# Antibody Fv variants against a Klebsiella cupin domain-containing protein

Target, a cupin domain-containing protein from Klebsiella: GARPTGGAPQVAGAMIYGEPQDAFTCGLFSSTEGSFTMTYPFTEHATVLEGEVELTVAGGEPQRFAPGDSWFVKQGTEVEWKILTPRFVKHYLANVETR

Starting Fv, numbered sequentially along each chain: VH: QVQLVQSGAEVKKPGASVKVSCKAFGYTFTNYRMHWVRQAPGQGLEWVGWISPLFGYTRYAQKFQGRVTMTRDTSISTAYMELSRLRSDDTAVYYCARENRGYGPALDSWGQGTMVTVSS VL: DIQMTQSPSSVSASVGDRVTIACQASQYIYSFLNWYQQRPGKAPQLLIYKASTLQSGVPSRFSGSGSGTDFTLTINSLQPEDFATYYCQQSRDFRVTFGGGTKLEIK

Predicted starting complex, target first:
């Protein structure tokens, strides 16, 4: 669901629990430098493992995250990602509320 | 309690290189970005770049790209800035400065400065 | 890069005076603006971050305001130790930039 907004970021994922289409998942996400916009299809808690990223929730100010920092983003939130380092890695837990 | 202690003054000839060190005390070195800022005599502050010490990622001001290298040794909590192909207009005091974490990044601790003089 | 323009470049004032220093960004920087004080022969010290938040240990006579592109540092009731050079600095972009400085001199 991500739409690139700058550069040509190369993304990858590795599942720890679940499959990509499951409602409840946990895994690793990596990207190279670049930016993209995403309307979150799930609620996510994530922790940065490597690199740095700037997240901007629509209508808000940018926030920067570095290794050891975490965020919580609710399903439906539009967020712009700006990856500030050549490589970025996060660990995430994601859940889709299905009723 | 946070303290940044820099290496001593250097005198160099044009064309040479200089490497300045900045040893960190009183905090977890790898958790905070380290900046380098210089100030020519009688002039304002000029940003040179930063290093993120955990993995060694760097960003440099455009005018220094290709001449500056920032590194670190995490085992001794020390950051380094090396500037090559020195010119007389590189004469300045070079400061290291720690970027705080959290909301509103700012340079909250500064080293004492290292004078680098480039003269023939 | 985001250019930071400070004004005035110097100001002459007396102990007890109120002084205002302006800083303008060439692009919208939200509230990502910091102020530093540099006394002669010393390293800069952080005074204010995020436009208006005082760094720990900074006297309450210092205040900051503004957002977007226009920012102000105000010093109420100047003290002898306040005669120094003041710099603004944007932290919106990873390539930080400083204003040219404002030298505050004793009259």
């Amino acid at each position: 669901g991500a739409r690139p907004t700058g550069g040509a970021p190369q993304v990858a994922g590795a599942m720890i629990y679940g499959e990509p289409q499951d409602a409840f998942t946990c895994g690793l996400f990596s990207s190279t430098e670049g930016s993209f916009t995403m309307t979150y299809p799930f609620t996510e808690h994530a922790t940065v493992l490597e690199g740095e990223v700037e997240l901007t929730v629509a209508g808000g100010e940018p926030q920067r995250f570095a290794p050891g920092d975490s965020w919580f983003v609710k399903q439906g939130t539009e967020v712009e990602w700006k990856i500030l380092t050549p490589r970025f890695v996060k660990h995430y837990l994601a859940n889709v509320e299905t009723r | 309690q946070v303290q940044l202690v820099q290496s001593g003054a250097e005198v160099k000839k044009p064309g040479a290189s200089v490497k300045v060190s900045c040893k960190a005390f009183g905090y977890t070195f790898t958790n905070y970005r380290m900046h380098w800022v210089r100030q020519a005599p009688g002039q304002g502050l000029e940003w040179v770049g930063w290093i993120s010490p955990l993995f060694g990622y760097t960003r440099y001001a455009q005018k220094f790209q290709g001449r500056v290298t920032m590194t670190r040794d995490t085992s001794i909590s020390t950051a380094y800035m090396e500037l090559s192909r020195l010119r007389s207009d590189d004469t300045a005091v070079y400061y290291c400065a720690r970027e705080n974490r959290g909301y509103g990044p700012a340079l909250d601790s500064w080293g004492q400065g290292t004078m680098v003089t480039v003269s023939s | 890069d985001i250019q930071m323009t400070q004004s005035p470049s110097s100001v002459s004032a007396s102990v007890g005076d109120r002084v205002t220093i302006a800083c303008q960004a060439s692009q919208y920087i939200y509230s990502f603006l910091n102020w530093y004080q540099q006394r002669p022969g010393k390293a800069p010290q952080l005074l204010i971050y995020k436009a208006s938040t005082l760094q720990s240990g900074v006297p309450s006579r210092f205040s900051g305001s503004g957002s977007g592109t226009d920012f102000t540092l105000t010093i109420n009731s100047l003290q002898p130790e306040d005669f120094a050079t003041y710099y603004c600095q944007q932290s919106r972009d990873f390539r930080v930039t400083f204003g040219g400085g404002t030298k505050l001199e004793i009259k």

All structures, and all verdicts on whether a mutation strengthened, weakened or maintained binding, were computed rather than measured.

1. With VL Y30I/D93S, the Fv was predicted to grip the target less well. VL Y30 in CDR-L1 had rested against target loop residues E61 and P62, while VL D93 in CDR-L3 only grazed target R64 and K82. The variant could not be placed reliably on the target. Losing the aromatic face against the proline was a plausible cause, although the two mutations were not separated. The starting Fv remained the working design.

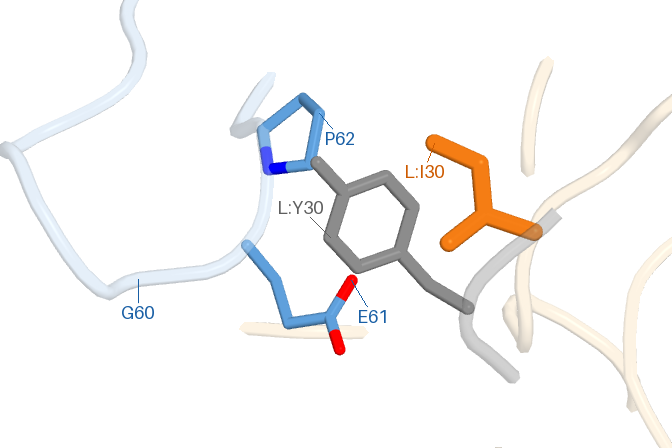
VL Y30I beside target G60, E61 and P62, with the old side chain in gray, the new one in orange and target residues in blue. These views use one predicted model apiece and draw its polar contacts as dashes; the text goes by what most predictions agree on, which may be fewer bonds.

2. Introducing VH Y57N/VL K50N lowered the predicted affinity. VH Y57 in CDR-H2 had hydrogen-bonded to target E50 and lain against E50, G51, T85 and P86. VL K50 in CDR-L2 had formed a salt bridge with target E61. Asparagine offers neither a broad ring nor a positive charge, so both interactions may have suffered. No dependable binding mode emerged, and the pair was dropped.

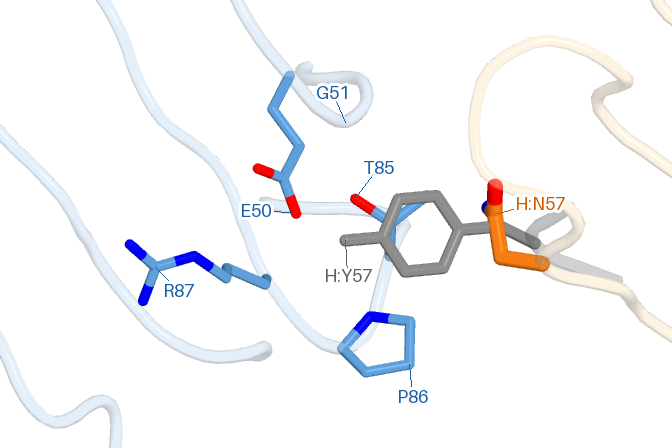
VH Y57N laid onto the earlier design's pose, near target E50, G51, T85 and P86.

3. The next variant, VL Y30K/R92Q, hurt modelled binding and was set aside. VL R92 in CDR-L3 had paired with target E54, leaned on P62 and made a backbone hydrogen bond to R64. Glutamine removed the charge needed for that pairing, while lysine at VL 30 removed the ring beside target E61 and P62. The variant's position was uncertain, but a new positive charge near target E61 apparently did not make up for these changes.

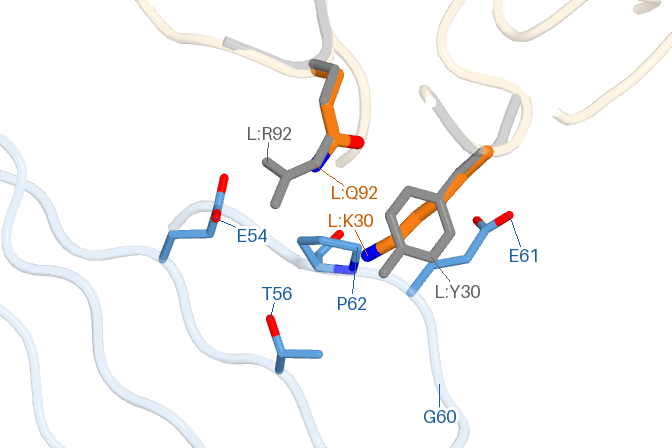
VL Y30K/R92Q laid onto the earlier design's pose, near target E54, E61 and P62.

4. Per the model, VH P105Y/VL F94E probably enhanced recognition of the target. VH P105 in CDR-H3 had made no lasting contact, whereas the tyrosine lay against target strand residue R64 and hydrogen-bonded to its backbone. In CDR-L3, VL F94 had only brushed target R64, and the glutamate was similarly peripheral to R64 and L84. The gain came despite lost hydrogen bonds from VH R101 to the target P67 backbone and from VH Y103 to target E61. The new tyrosine, whose ring suits the long, flat-ended side chain of arginine, seemed the likelier contributor, though neither mutation was made alone. This variant became the working design.

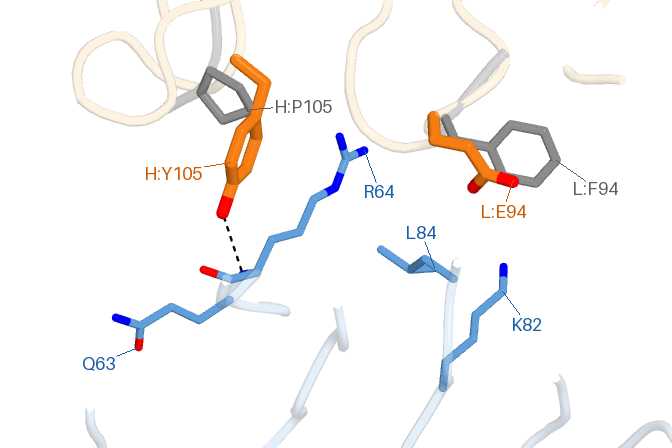
VH P105Y/VL F94E with target Q63, R64, K82 and L84.

5. If tested, VH L54F/R101H was expected to come out far behind the working design. VH L54 in CDR-H2 had sat against target loop residue P67, and VH R101 in CDR-H3 had formed a salt bridge with target D69. Histidine is shorter than arginine and mostly uncharged at neutral pH, so it probably could not sustain that bridge, and phenylalanine may have crowded the proline. Without a trustworthy model of the complex, neither explanation could be confirmed. Neither mutation was kept.

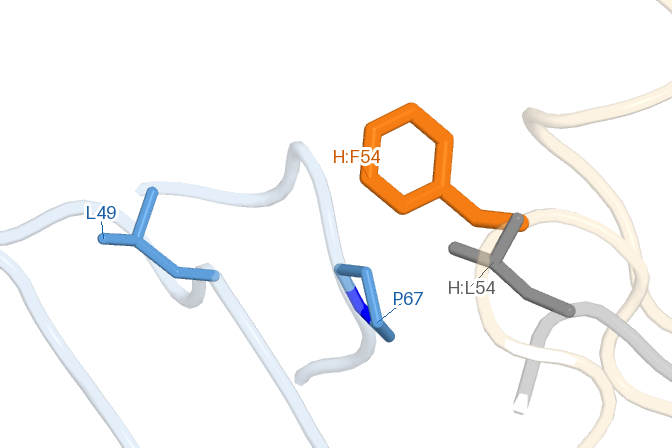
VH L54F beside target L49 and P67.

6. Variant VH R59F/VL R92A behaved in the predictions as a severely compromised binder. VH R59 in CDR-H2 had made a salt bridge with target E33 and a hydrogen bond to the backbone of target L84, while VL R92 had paired with target E54. Both replacements were nonpolar, and the Fv had no well-defined placement. The result suggested that matching the target's glutamates with positive charges mattered, without showing which arginine mattered more. Both arginines were retained.

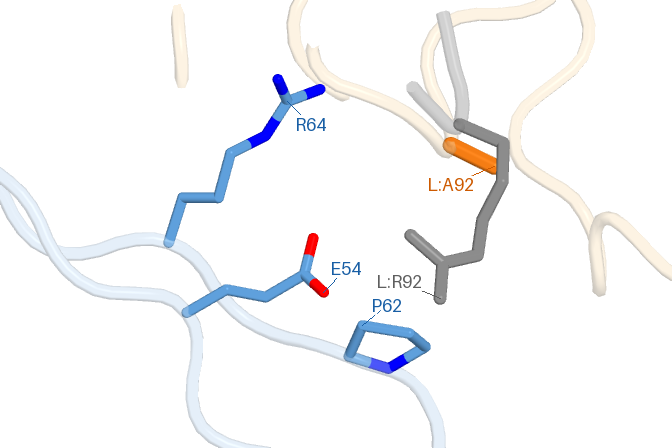
VL R92A with target E54, P62 and R64.

7. With VH S52K/L54I, the computed grip on the target was far weaker. In CDR-H2, the small VH S52 had hydrogen-bonded to target loop residue E52, close to where VH L54 met target P67. Lysine complements glutamate in charge, but it may have been too long for a gap that serine already spanned. Isoleucine, which branches nearer the backbone than leucine, may also have fitted poorly. The variant gave no reliable bound structure and was discarded.

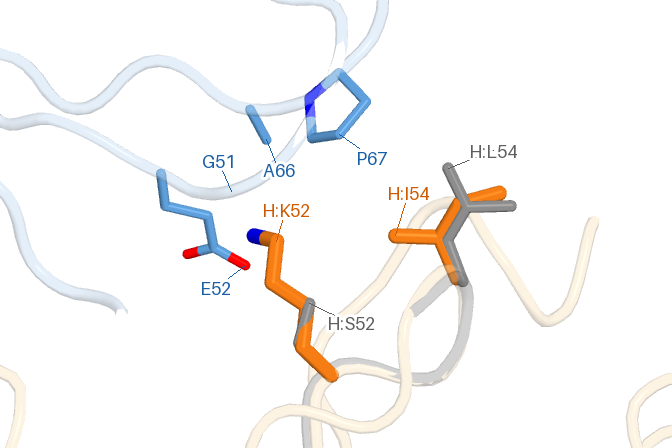
VH S52K/L54I laid onto the earlier design's pose, near target G51, E52, A66 and P67.

8. Introducing VH Y105E alone sharply lowered the predicted affinity. The mutation removed the tyrosine that had covered target R64 and bonded to its backbone, and the binding mode became uncertain. Glutamate might have looked like a natural partner for that arginine, but it lacked the ring and the reach, and it brought negative charge toward a largely acidic surface. This supported an important role for VH Y105, which stayed in the working design.

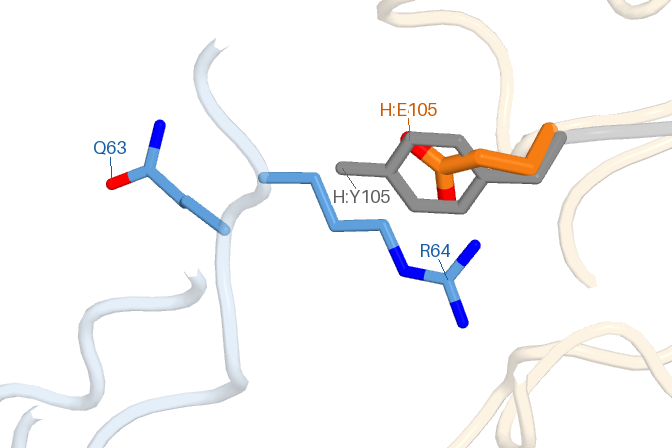
VH Y105E beside target Q63 and R64.

9. Next came VH Y57S, which badly hurt modelled binding. The tyrosine had spanned target strand residue E50 and the loop residues G51, T85 and P86. Serine kept a hydroxyl group, but was probably too short to reach E50 or cover the loops, and no convincing complex was obtained. As a single mutation, it tied the loss directly to VH 57, where tyrosine was kept.

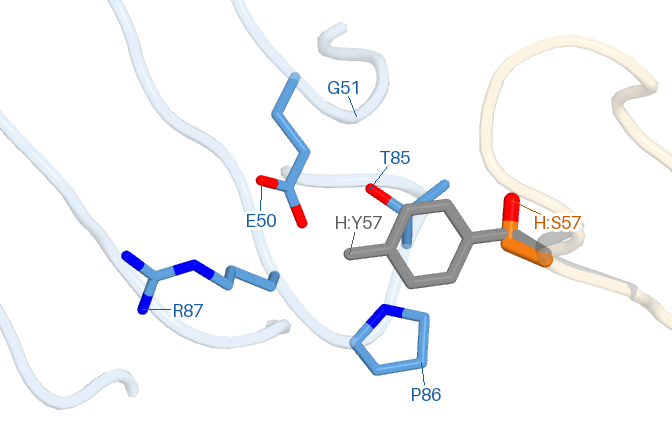
VH Y57S laid onto the earlier design's pose, near target E50, G51, T85 and P86.

10. Per the model, VH F55R/VL F32L probably impaired recognition. VH F55 in CDR-H2 had rested on target E50 and P67, and VL F32 in CDR-L1 on target E61. The variant bound in a different orientation. There, VH R55 lay against target E19, formed a salt bridge and a backbone hydrogen bond with it, and also bonded to the backbone of target G18, while VL L32 only skimmed target T98. These new polar contacts thus belonged to a rearranged interface, which appeared to be a poorer fit than the one with both aromatic rings. The working design was unchanged.

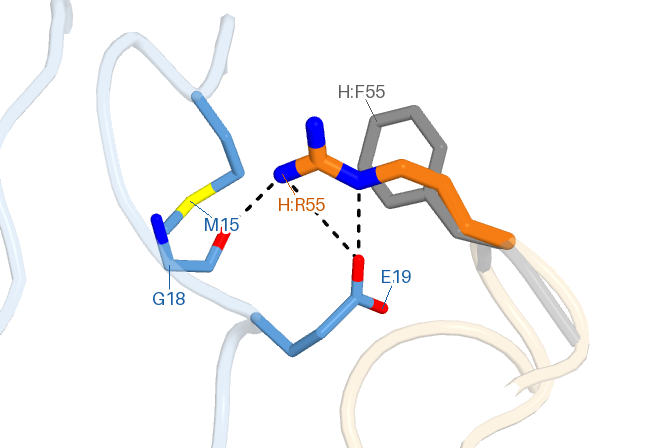
VH F55R with the old binder laid onto the new pose, near target M15, G18 and E19.

11. In a test, VH Y103D/VL V96F was expected to come out ahead of the working design. Neither VH 103 in CDR-H3 nor VL 96 in CDR-L3 held a persistent target contact, in the working design or in the variant, so the contacts did not explain the gain. An indirect effect on loop shape or on packing between VH and VL was possible. Both mutations were carried forward, with neither credited individually.

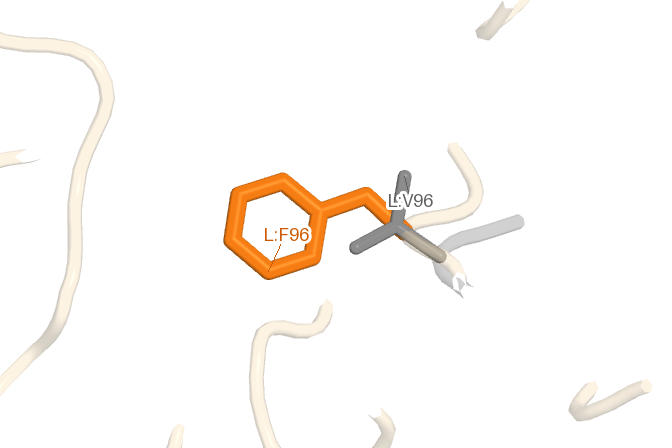
VL V96F, with no target residue near enough to be drawn.

12. Variant VH Y57F/Y105M was modelled as a much poorer binder and was not adopted. Phenylalanine kept the ring at VH 57 but lacked the hydroxyl for bonding to target E50. Methionine at VH 105 offered a flexible nonpolar chain where tyrosine had both covered target R64 and bonded to its backbone. The bound arrangement was unresolved. Nonpolar bulk alone therefore seemed insufficient at one or both positions, although the cost of VH Y57F by itself remained unknown.

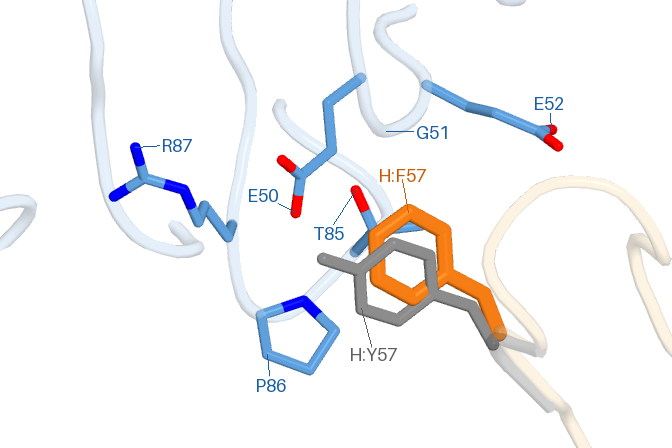
VH Y57F laid onto the earlier design's pose, near target E50, G51, T85 and P86.

13. With VH Y57L, the Fv was predicted to hold the target far less well. Leucine could supply neither the hydrogen bond to target E50 nor a flat face for G51, T85 and P86, and the variant could not be positioned with confidence. Together with the serine result, this suggested that the site needed the ring and the distant hydroxyl that tyrosine combines. The paired variants carrying asparagine or phenylalanine were consistent with that reading, and VH Y57 stayed.

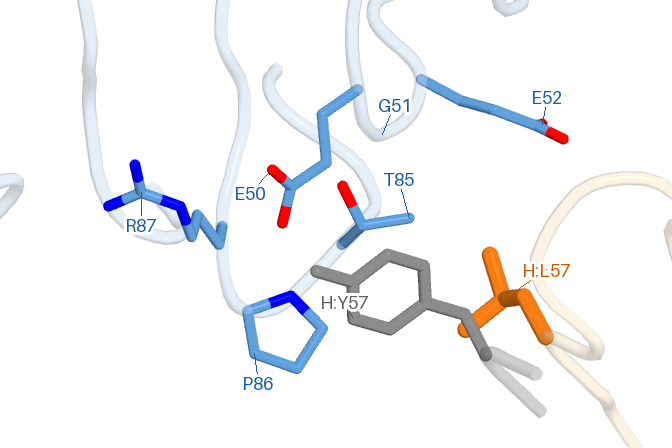
VH Y57L with target E50, G51, E52, T85, P86 and R87.

14. Introducing VL E94I raised the predicted affinity. The glutamate in CDR-L3 had made only glancing contact with target L84, whereas isoleucine nestled against both R64 and L84. A compact hydrophobic side chain probably suited the surface formed by the leucine and the aliphatic part of the arginine. The starting phenylalanine had hardly engaged this spot, which hinted that shape counted as well as hydrophobicity. VL I94 entered the working design.

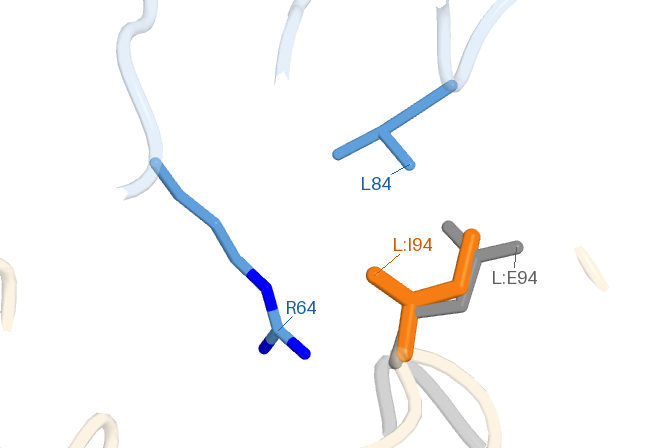
VL E94I beside target R64 and L84.

15. At the same position, VL I94L hurt computed binding. Leucine still lay against target R64 and L84, but elsewhere VH Y57 lost its contact with target G51. Because the two side chains are isomers of similar hydrophobicity, the difference probably came from where they branch, which may have altered how the Fv sat on the target. Isoleucine was kept.

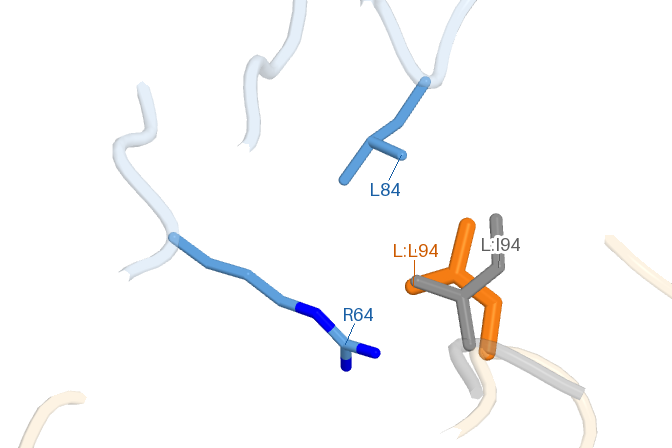
VL I94L beside target R64 and L84.

The best design overall was variant 14, which carried VH Y103D/P105Y and VL F94I/V96F relative to the start: VH: QVQLVQSGAEVKKPGASVKVSCKAFGYTFTNYRMHWVRQAPGQGLEWVGWISPLFGYTRYAQKFQGRVTMTRDTSISTAYMELSRLRSDDTAVYYCARENRGDGYALDSWGQGTMVTVSS VL: DIQMTQSPSSVSASVGDRVTIACQASQYIYSFLNWYQQRPGKAPQLLIYKASTLQSGVPSRFSGSGSGTDFTLTINSLQPEDFATYYCQQSRDIRFTFGGGTKLEIK

It was predicted to bind far better than the starting Fv, although confidence in its modelled interface was only moderate.

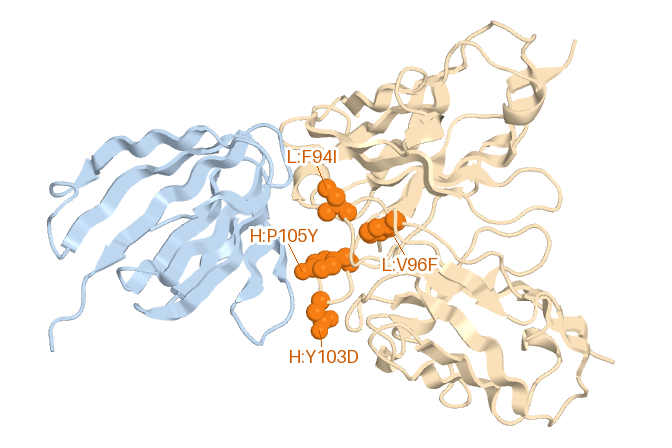
The whole final complex, with the target in pale blue, the Fv in pale orange and the side chains that differ from the start as orange spheres.

Against this target, the predictions favored tyrosines at VH 57 and VH 105, each combining a broad contact with a hydrogen bond. The first engaged target E50 and the loops at G51, T85 and P86, and the second engaged target R64. They also favored isoleucine over glutamate or leucine at VL 94, against target R64 and L84. These three preferences had the firmest support because single mutations tested them.

Around those positions, the favored design met the target's acidic residues with positive charges, pairing VH R33 with target E52, VH R59 with E33, VH R101 with D69, VL K50 with E61 and VL R92 with E54. It kept a small hydrogen-bonding residue at VH 52, leucine at VH 54 against target P67, and aromatic rings at VH 55 against target E50 and at VL 30 and VL 32 against target E61 and P62. Evidence for these came from modelled contacts and paired mutations, and VH R33 was never varied. VH D103 and VL F96 were favored as a pair, for no evident structural reason.

The predictions argued against replacing either key tyrosine, neutralizing the salt bridges or giving up the contacting aromatic rings. They also gave no support to adding a charge merely because an opposite one lay nearby, where a small polar or aromatic side chain already fitted.